An arginine on a strand of this bacterial GxxExxY protein meets the starting minibinder in two ways: its backbone pairs with a binder strand, while its side chain lies against a binder helix. All structures and binding effects described here are computed, and none has been measured at the bench.

Target: MANLVEKDLSYKVVGILFGVYNGLGGGYQEKYYQRAIARELRRQGIEFKEQLVMPLEFGGQPIGRYFLDFLIEDRMVLEVKATSRFYFRDVKQVLAYLKRANIELGVLANFSRNNLQLKRVLRGHSR

Starting binder: MEIKLTEEELKEVLKIYSGWSSITLDNDKEGGIKIVSLTVKNDPEMLKIGEALWLAAAEIEDAQ

Modelled complex:
Amino acid sequence: MANLVEKDLSYKVVGILFGVYNGLGGGYQEKYYQRAIARELRRQGIEFKEQLVMPLEFGGQPIGRYFLDFLIEDRMVLEVKATSRFYFRDVKQVLAYLKRANIELGVLANFSRNNLQLKRVLRGHSR
Amino acid sequence: MEIKLTEEELKEVLKIYSGWSSITLDNDKEGGIKIVSLTVKNDPEMLKIGEALWLAAAEIEDAQ
């Protein structure tokens, strides 16, 4: 039997994303959306970690690092963008973290000028 | 006034809402990936509707 993965947390986080975009609109740098989201997570008593470090590997060897914005309640990854173009590479990076940390749910949110673009990535849940 | 949309009603609304899509990649039982996407215009009424649609659509997709 399948239900909305992380239902209660999903409702809270999505509400925060829509609330932030409705209040700020588009046109700000990515860091300001990140700050607004972090403020709302704290205000609602939601635990989170920021700036998650992932090794960038080639041939099984680390060659650098990349960062993801939020790990919320150790159950949901949230990546924030403020760009005009959304790249599939961003989805792949979130997916890689989900696999490494054995987490099912990731959300990407692009706070673009004219629209809010959301992607929900659910991994390895085929029971 | 607070009537919950049936699955069929929601699917019909999503057909009209051109910013929605769902993609399933790889049907490996242990490695399957599901991606649900929604684009919502920067307009107060659209954002309210989009929030409700996003959560409902995600719930339907998770149940499959």

That arginine is target R120. The binder's second strand, G32 to V40, runs antiparallel to target L116 through G124. Its second helix covers a target helix from K7 to N22, and binder D62 forms a salt bridge with the arginine. This is our first working design, and edits carry forward only when a variant improves on it.

## Variant 1: both ends of the helix

The edits are P44->S, E59->R and A63->R. P44 and A63 only graze target N22 and A2, whereas E59 rests on target L4 and pairs with K7. The combination is predicted to reduce affinity. The binder shifts its pose, and none of the new residues holds a contact. Reversing the charge opposite target K7 is a plausible cause, though it is not isolated.

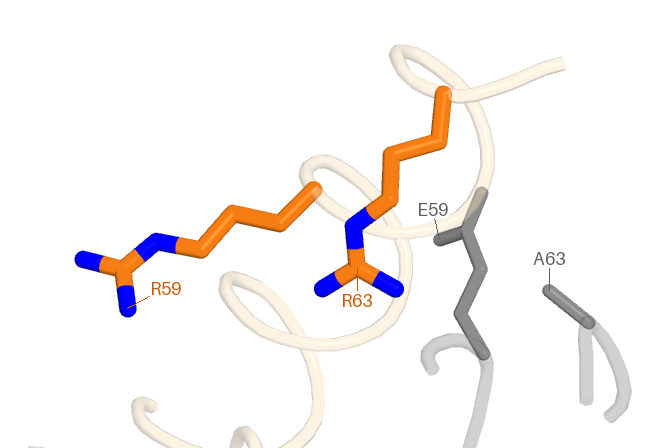
E59->R and A63->R, with the old binder laid onto the new pose, old side chains gray and new ones orange; target residues, blue in other close-ups, are too distant to draw. The close-ups each come from a single predicted structure, whose polar contacts are dashed; only those that persist from model to model count as bonds in the text.

## Variant 2: position 35

I35->D replaces a strand residue that leans on target V121. It is predicted to leave a poorer binder than the working design. The aspartate just brushes target K119 and R120, and backbone hydrogen bonds to target L122 and G124 disappear. Hydrophobic packing here probably holds this end of the strand in place.

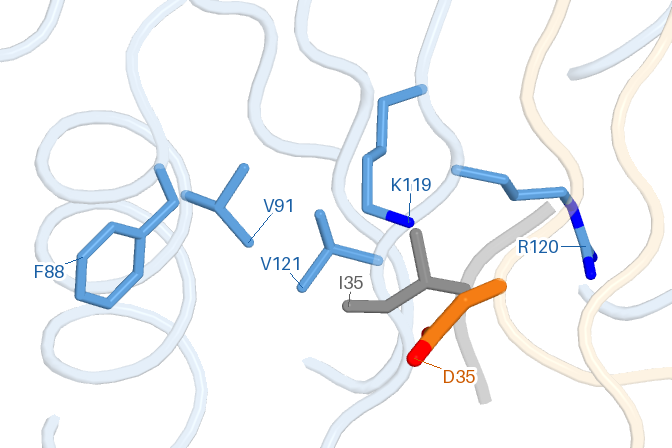
I35->D with target F88, V91, K119, R120 and V121.

## Variant 3: positions 29, 47 and 63

This variant combines K29->R, L47->Y and A63->L. K29 has no lasting contact, L47 nestles among target F18, Y21 and N22, and A63 grazes target A2. Predicted affinity goes down sharply. The binder cannot be placed reliably, so there are no new contacts to read. Tyrosine may be too bulky for the leucine's niche, but the other edits could contribute.

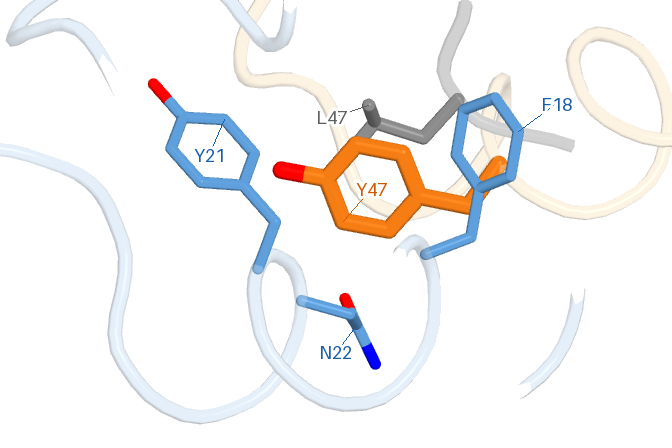
L47->Y with target F18, Y21 and N22.

## Variant 4: position 62

D62->E lengthens the acid that touches target L4, hydrogen-bonds to the V5 backbone and pairs with R120. The variant likely ranks alongside the working design. Glutamate keeps the salt bridge and trades the other contacts for target L122, which suggests that charge matters more here than exact reach. D62 stays.

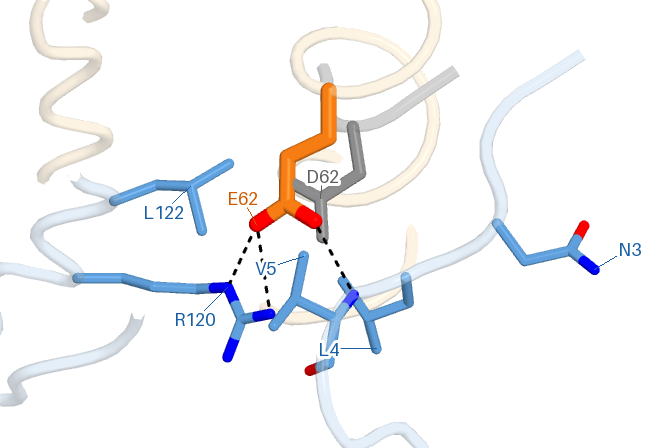
D62->E with target N3, L4, V5, R120 and L122.

## Variant 5: positions 47 and 63

L47->M alters the residue against target F18, Y21 and N22, and A63->Y enlarges the one near target A2. Together they are predicted to reduce affinity. Methionine keeps the leucine's partners and adds target L116, while tyrosine reaches target L4. Binder N42 loses its hydrogen bond to target R113, but the contacts offer no clear explanation.

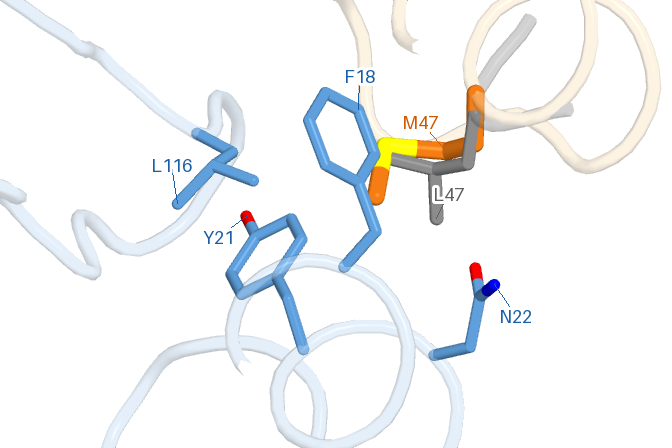
L47->M with target F18, Y21, N22 and L116.

## Variant 6: positions 32, 37 and 62

Here we have G32->T, S37->Y and D62->F. G32 pairs with the target G124 backbone, S37 hydrogen-bonds to target K119, and D62 engages target L4, V5 and R120. The predicted result is a poorer binder. T32 keeps the backbone pairing and Y37 lies against target K119, while F62 settles among target E6, K7, S10, L105 and L122. The lost salt bridge is my main suspect, though the strand edits may share the blame.

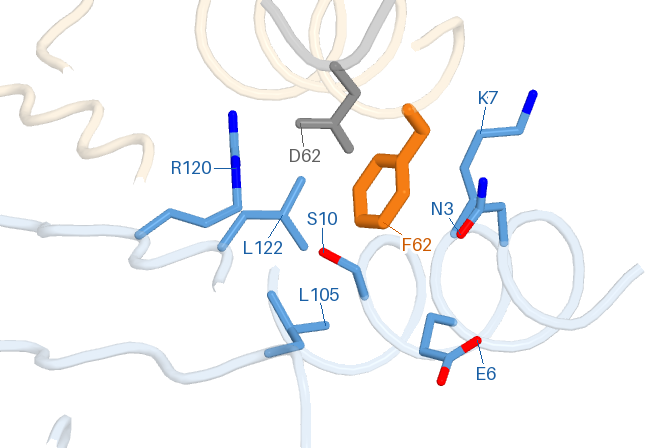
D62->F with target E6, K7, S10, L105, R120 and L122.

## Variant 7: position 61

E61->I changes a helix residue with no persistent target contact. Predicted affinity goes up, and this becomes the working design. The isoleucine makes no steady contact either, but binder K34, L38 and V40 gain packing against target L122, F18 and L116, respectively. The effect looks indirect, perhaps through how the helix sits beside the strand.

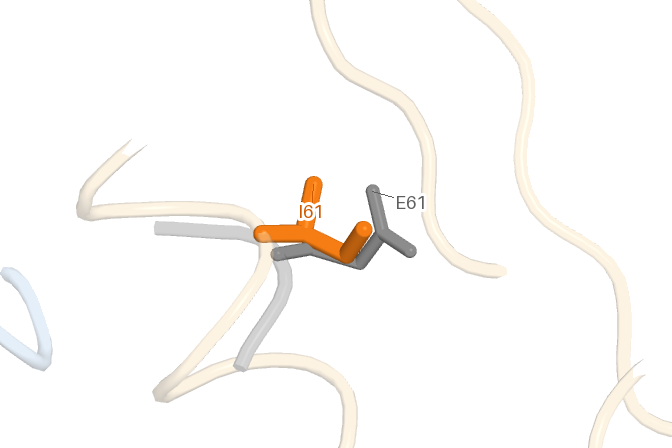
E61->I, with no target residue near enough to draw.

## Variant 8: positions 31 and 54

G31->K changes a loop residue whose backbone hydrogen-bonds to target R127, and W54->F shrinks the ring lying on target V14, L118, K119 and R120. The variant likely ranks above the working design, so both edits carry forward. K31 only skims target H125, and F54 retains target V14, L118 and R120. The smaller ring may fit better between the target's helix and strand, but I cannot separate the two edits.

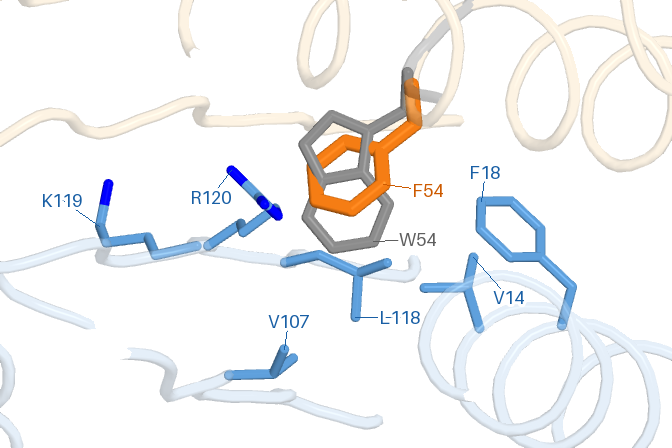
W54->F with target V14, F18, V107, L118, K119 and R120.

## Variant 9: position 62 revisited

D62->L puts a nonpolar side chain of similar shape where aspartate contacts target L4, V5 and R120. The edit is predicted to reduce affinity. Leucine rests against target L4 and L122 but can form neither the salt bridge nor the hydrogen bond to V5. As a lone edit, this is good evidence that packing does not replace the acid.

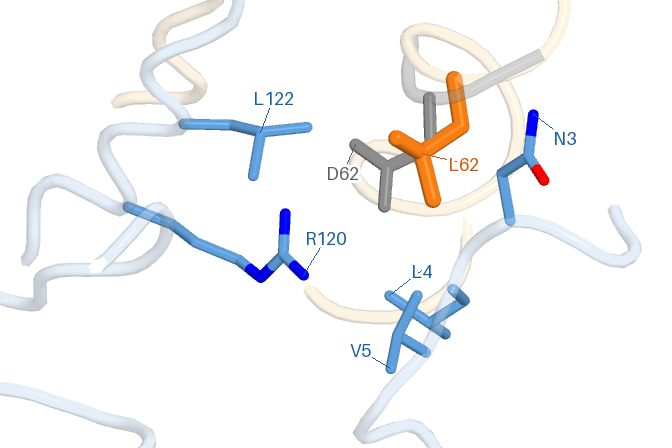
D62->L with target N3, L4, V5, R120 and L122.

## Variant 10: position 55

L55->K replaces a leucine that now covers target S10, Y11 and V14. It is predicted to leave a weaker binder. Lysine still touches target Y11 and V14, and its backbone hydrogen-bonds to Y11. However, binder E2 loses a salt bridge to target K7, and binder D62 lets go of target L4 and V5. A charge probably sits poorly on this largely nonpolar patch.

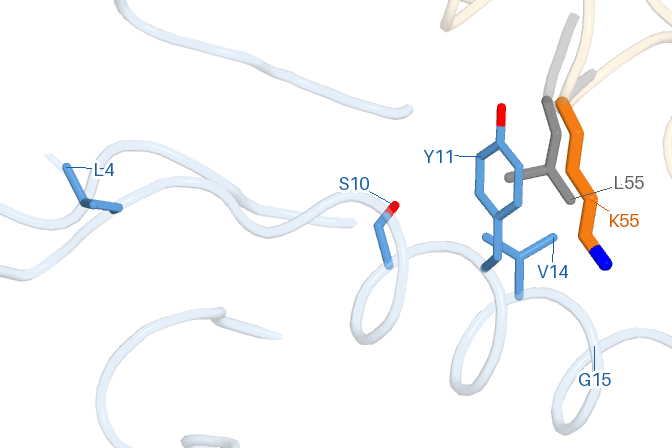
L55->K with target L4, S10, Y11, V14 and G15.

## Variant 11: positions 2, 30 and 62

E2->V, E30->Q and D62->N each remove an acid. E2 pairs with target K7 and touches Y11, E30 has no regular partner, and D62 holds target L4, V5 and R120. Predicted affinity falls. V2 loses contact, and N62 keeps only a hydrogen bond to target R120. Either missing salt bridge could account for the decline.

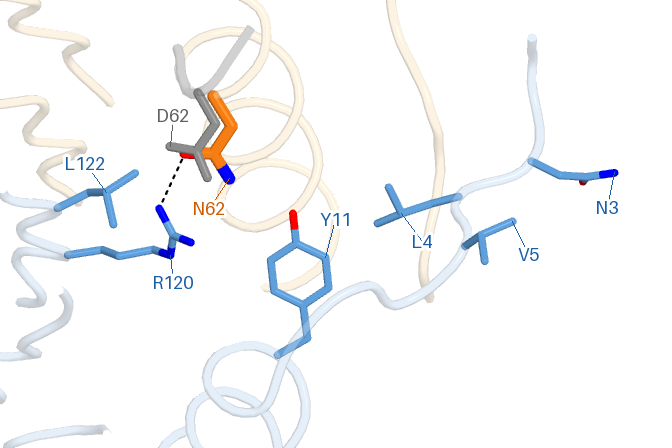
D62->N with target N3, L4, V5, Y11, R120 and L122.

## Variant 12: positions 21, 51 and 55

The edits are S21->I, E51->K and L55->M. S21, on the first strand, has no stable target contact, while E51 lies on target F18 and L55 on target S10, Y11 and V14. This variant likely ranks above the working design, and it takes over. Each new residue keeps its predecessor's contact pattern, and binder L38 gains packing on target L118. Such similar contacts do not reveal which edit helps.

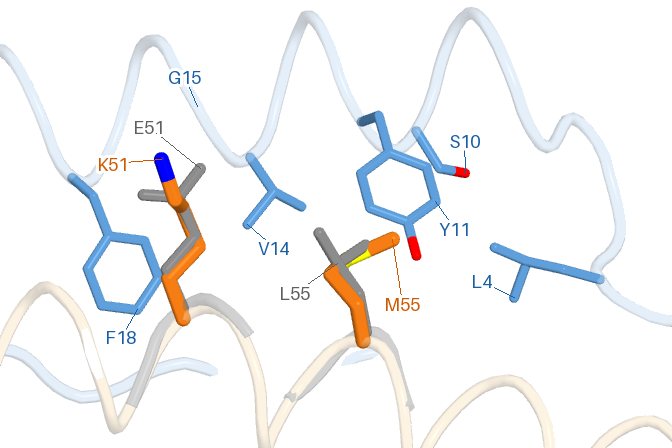
L55->M and E51->K with target L4, S10, Y11, V14, G15 and F18.

## Variant 13: positions 37 and 40

S37->D and V40->D both fall on the pairing strand. S37 hydrogen-bonds to target K119, and V40 meets target L116 through backbone pairing and packing. The edits are predicted to reduce affinity greatly, and no trustworthy pose emerges. Aspartate is a poor strand former, and at position 40 it would put a charge against a leucine, so the pairing may fail.

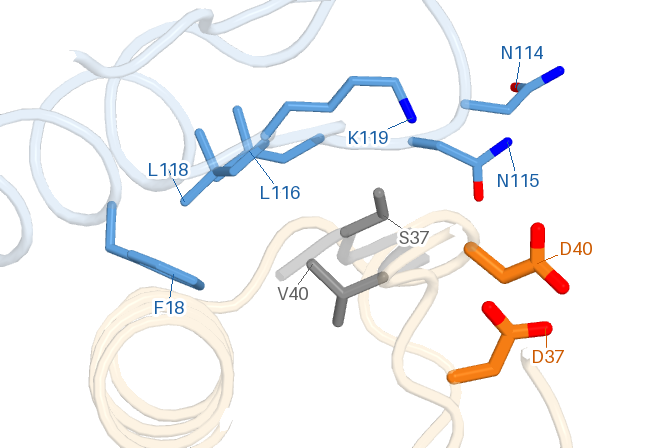
V40->D and S37->D, laid onto the earlier design's pose, with target F18, N114, N115, L116, L118 and K119.

## Variant 14: positions 33 and 47

I33->V trims the residue on target L95, and L47->M changes the one now against target F18, Y21, N22 and L116. Binding is predicted to be essentially unchanged, so neither is kept. Valine still reaches target L95, and methionine holds all the leucine's partners except L116. Methionine thus seems tolerable here, hinting that variant 5 reflects A63->Y or its different background.

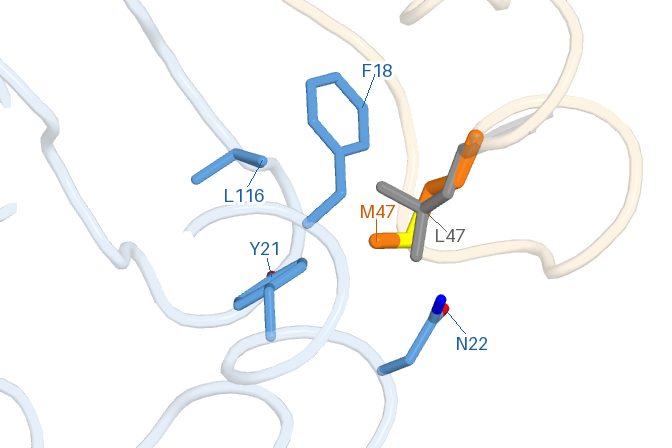
L47->M with target F18, Y21, N22 and L116.

## Variant 15: along the helix

This variant makes K51->R, M55->F and I61->L. K51 lies on target F18, M55 covers target S10, Y11 and V14, and I61 by now grazes target R120. Predicted affinity stays about the same, and the working design stands. R51 and F55 keep those partners, F55 adds target L4, and L61 has no lasting contact. These positions apparently accept side chains of similar character.

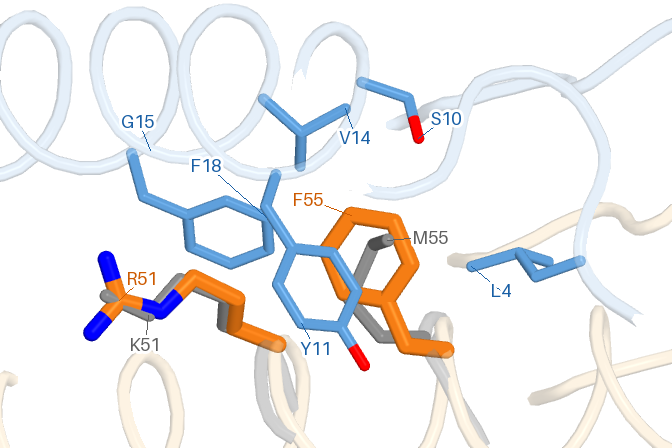
M55->F and K51->R with target L4, S10, Y11, V14, G15 and F18.

## Variant 16: positions 33 and 48

I33->E changes the contact with target L95, and K48->E reverses a helix charge with no steady target partner. The variant likely ranks level with the working design, which is retained. E33 still lies against target L95, and E48 remains free. Presumably the glutamate's methylenes supply the packing while its carboxylate stays in solvent.

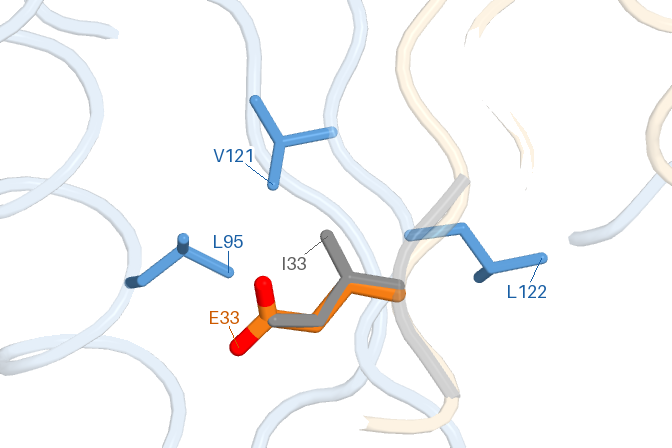
I33->E with target L95, V121 and L122.

## Variant 17: the middle of the strand

The edits are V36->E and L38->Y. V36 pairs with the target R120 backbone, while L38 pairs with target L118 and tucks against both it and F18. Together they are predicted to reduce affinity severely. Both backbone pairings survive, and E36 even gains a salt bridge to target R120. But Y38 loses target F18, and binder T39 and V40 lose their packing on target Q117 and L116. Tyrosine may fit the leucine's space badly, though neither edit is tested alone.

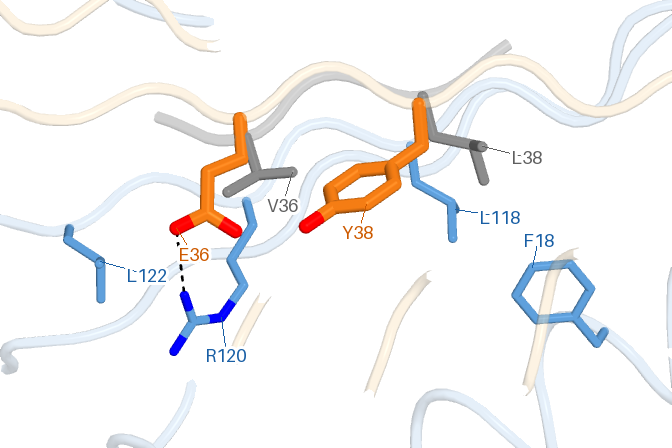
L38->Y and V36->E with target F18, L118, R120 and L122.

## What the target wants

The best design overall is variant 12, which carries S21->I, G31->K, E51->K, W54->F, L55->M and E61->I. It is predicted to bind far better than the start, and its interface is modelled with confidence.

Final binder: MEIKLTEEELKEVLKIYSGWISITLDNDKEKGIKIVSLTVKNDPEMLKIGKALFMAAAEIIDAQ

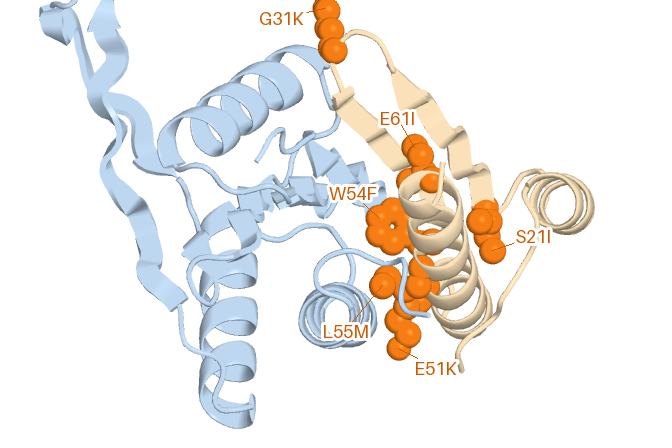
The whole final complex, with the target pale blue, the binder pale orange and side chains that differ from the start as orange spheres.

The predictions favor a binder strand paired along target L116 to G124, with aliphatic side chains at binder 35, 38 and 40 to meet target V121, F18, L118 and L116. Binder 33 is more forgiving, accepting valine or glutamate.

On the binder helix, they favor an acid at 62, either aspartate or glutamate, facing target R120. Position 55 suits a nonpolar residue such as methionine or phenylalanine over target Y11 and V14, and 47 suits leucine, or possibly methionine, beside target F18 and Y21. Isoleucine at 61 is preferred to glutamate despite making little contact. Phenylalanine at 54 belongs to the best design, although its own share is unresolved.

The predictions argue against aspartate at binder 35, lysine at 55 and a neutral residue at 62. The largest predicted losses come from combinations containing aspartates at 37 and 40, or tyrosine at 38 or 47, so I would keep the strand's hydrophobic core intact and leave both leucines against target F18.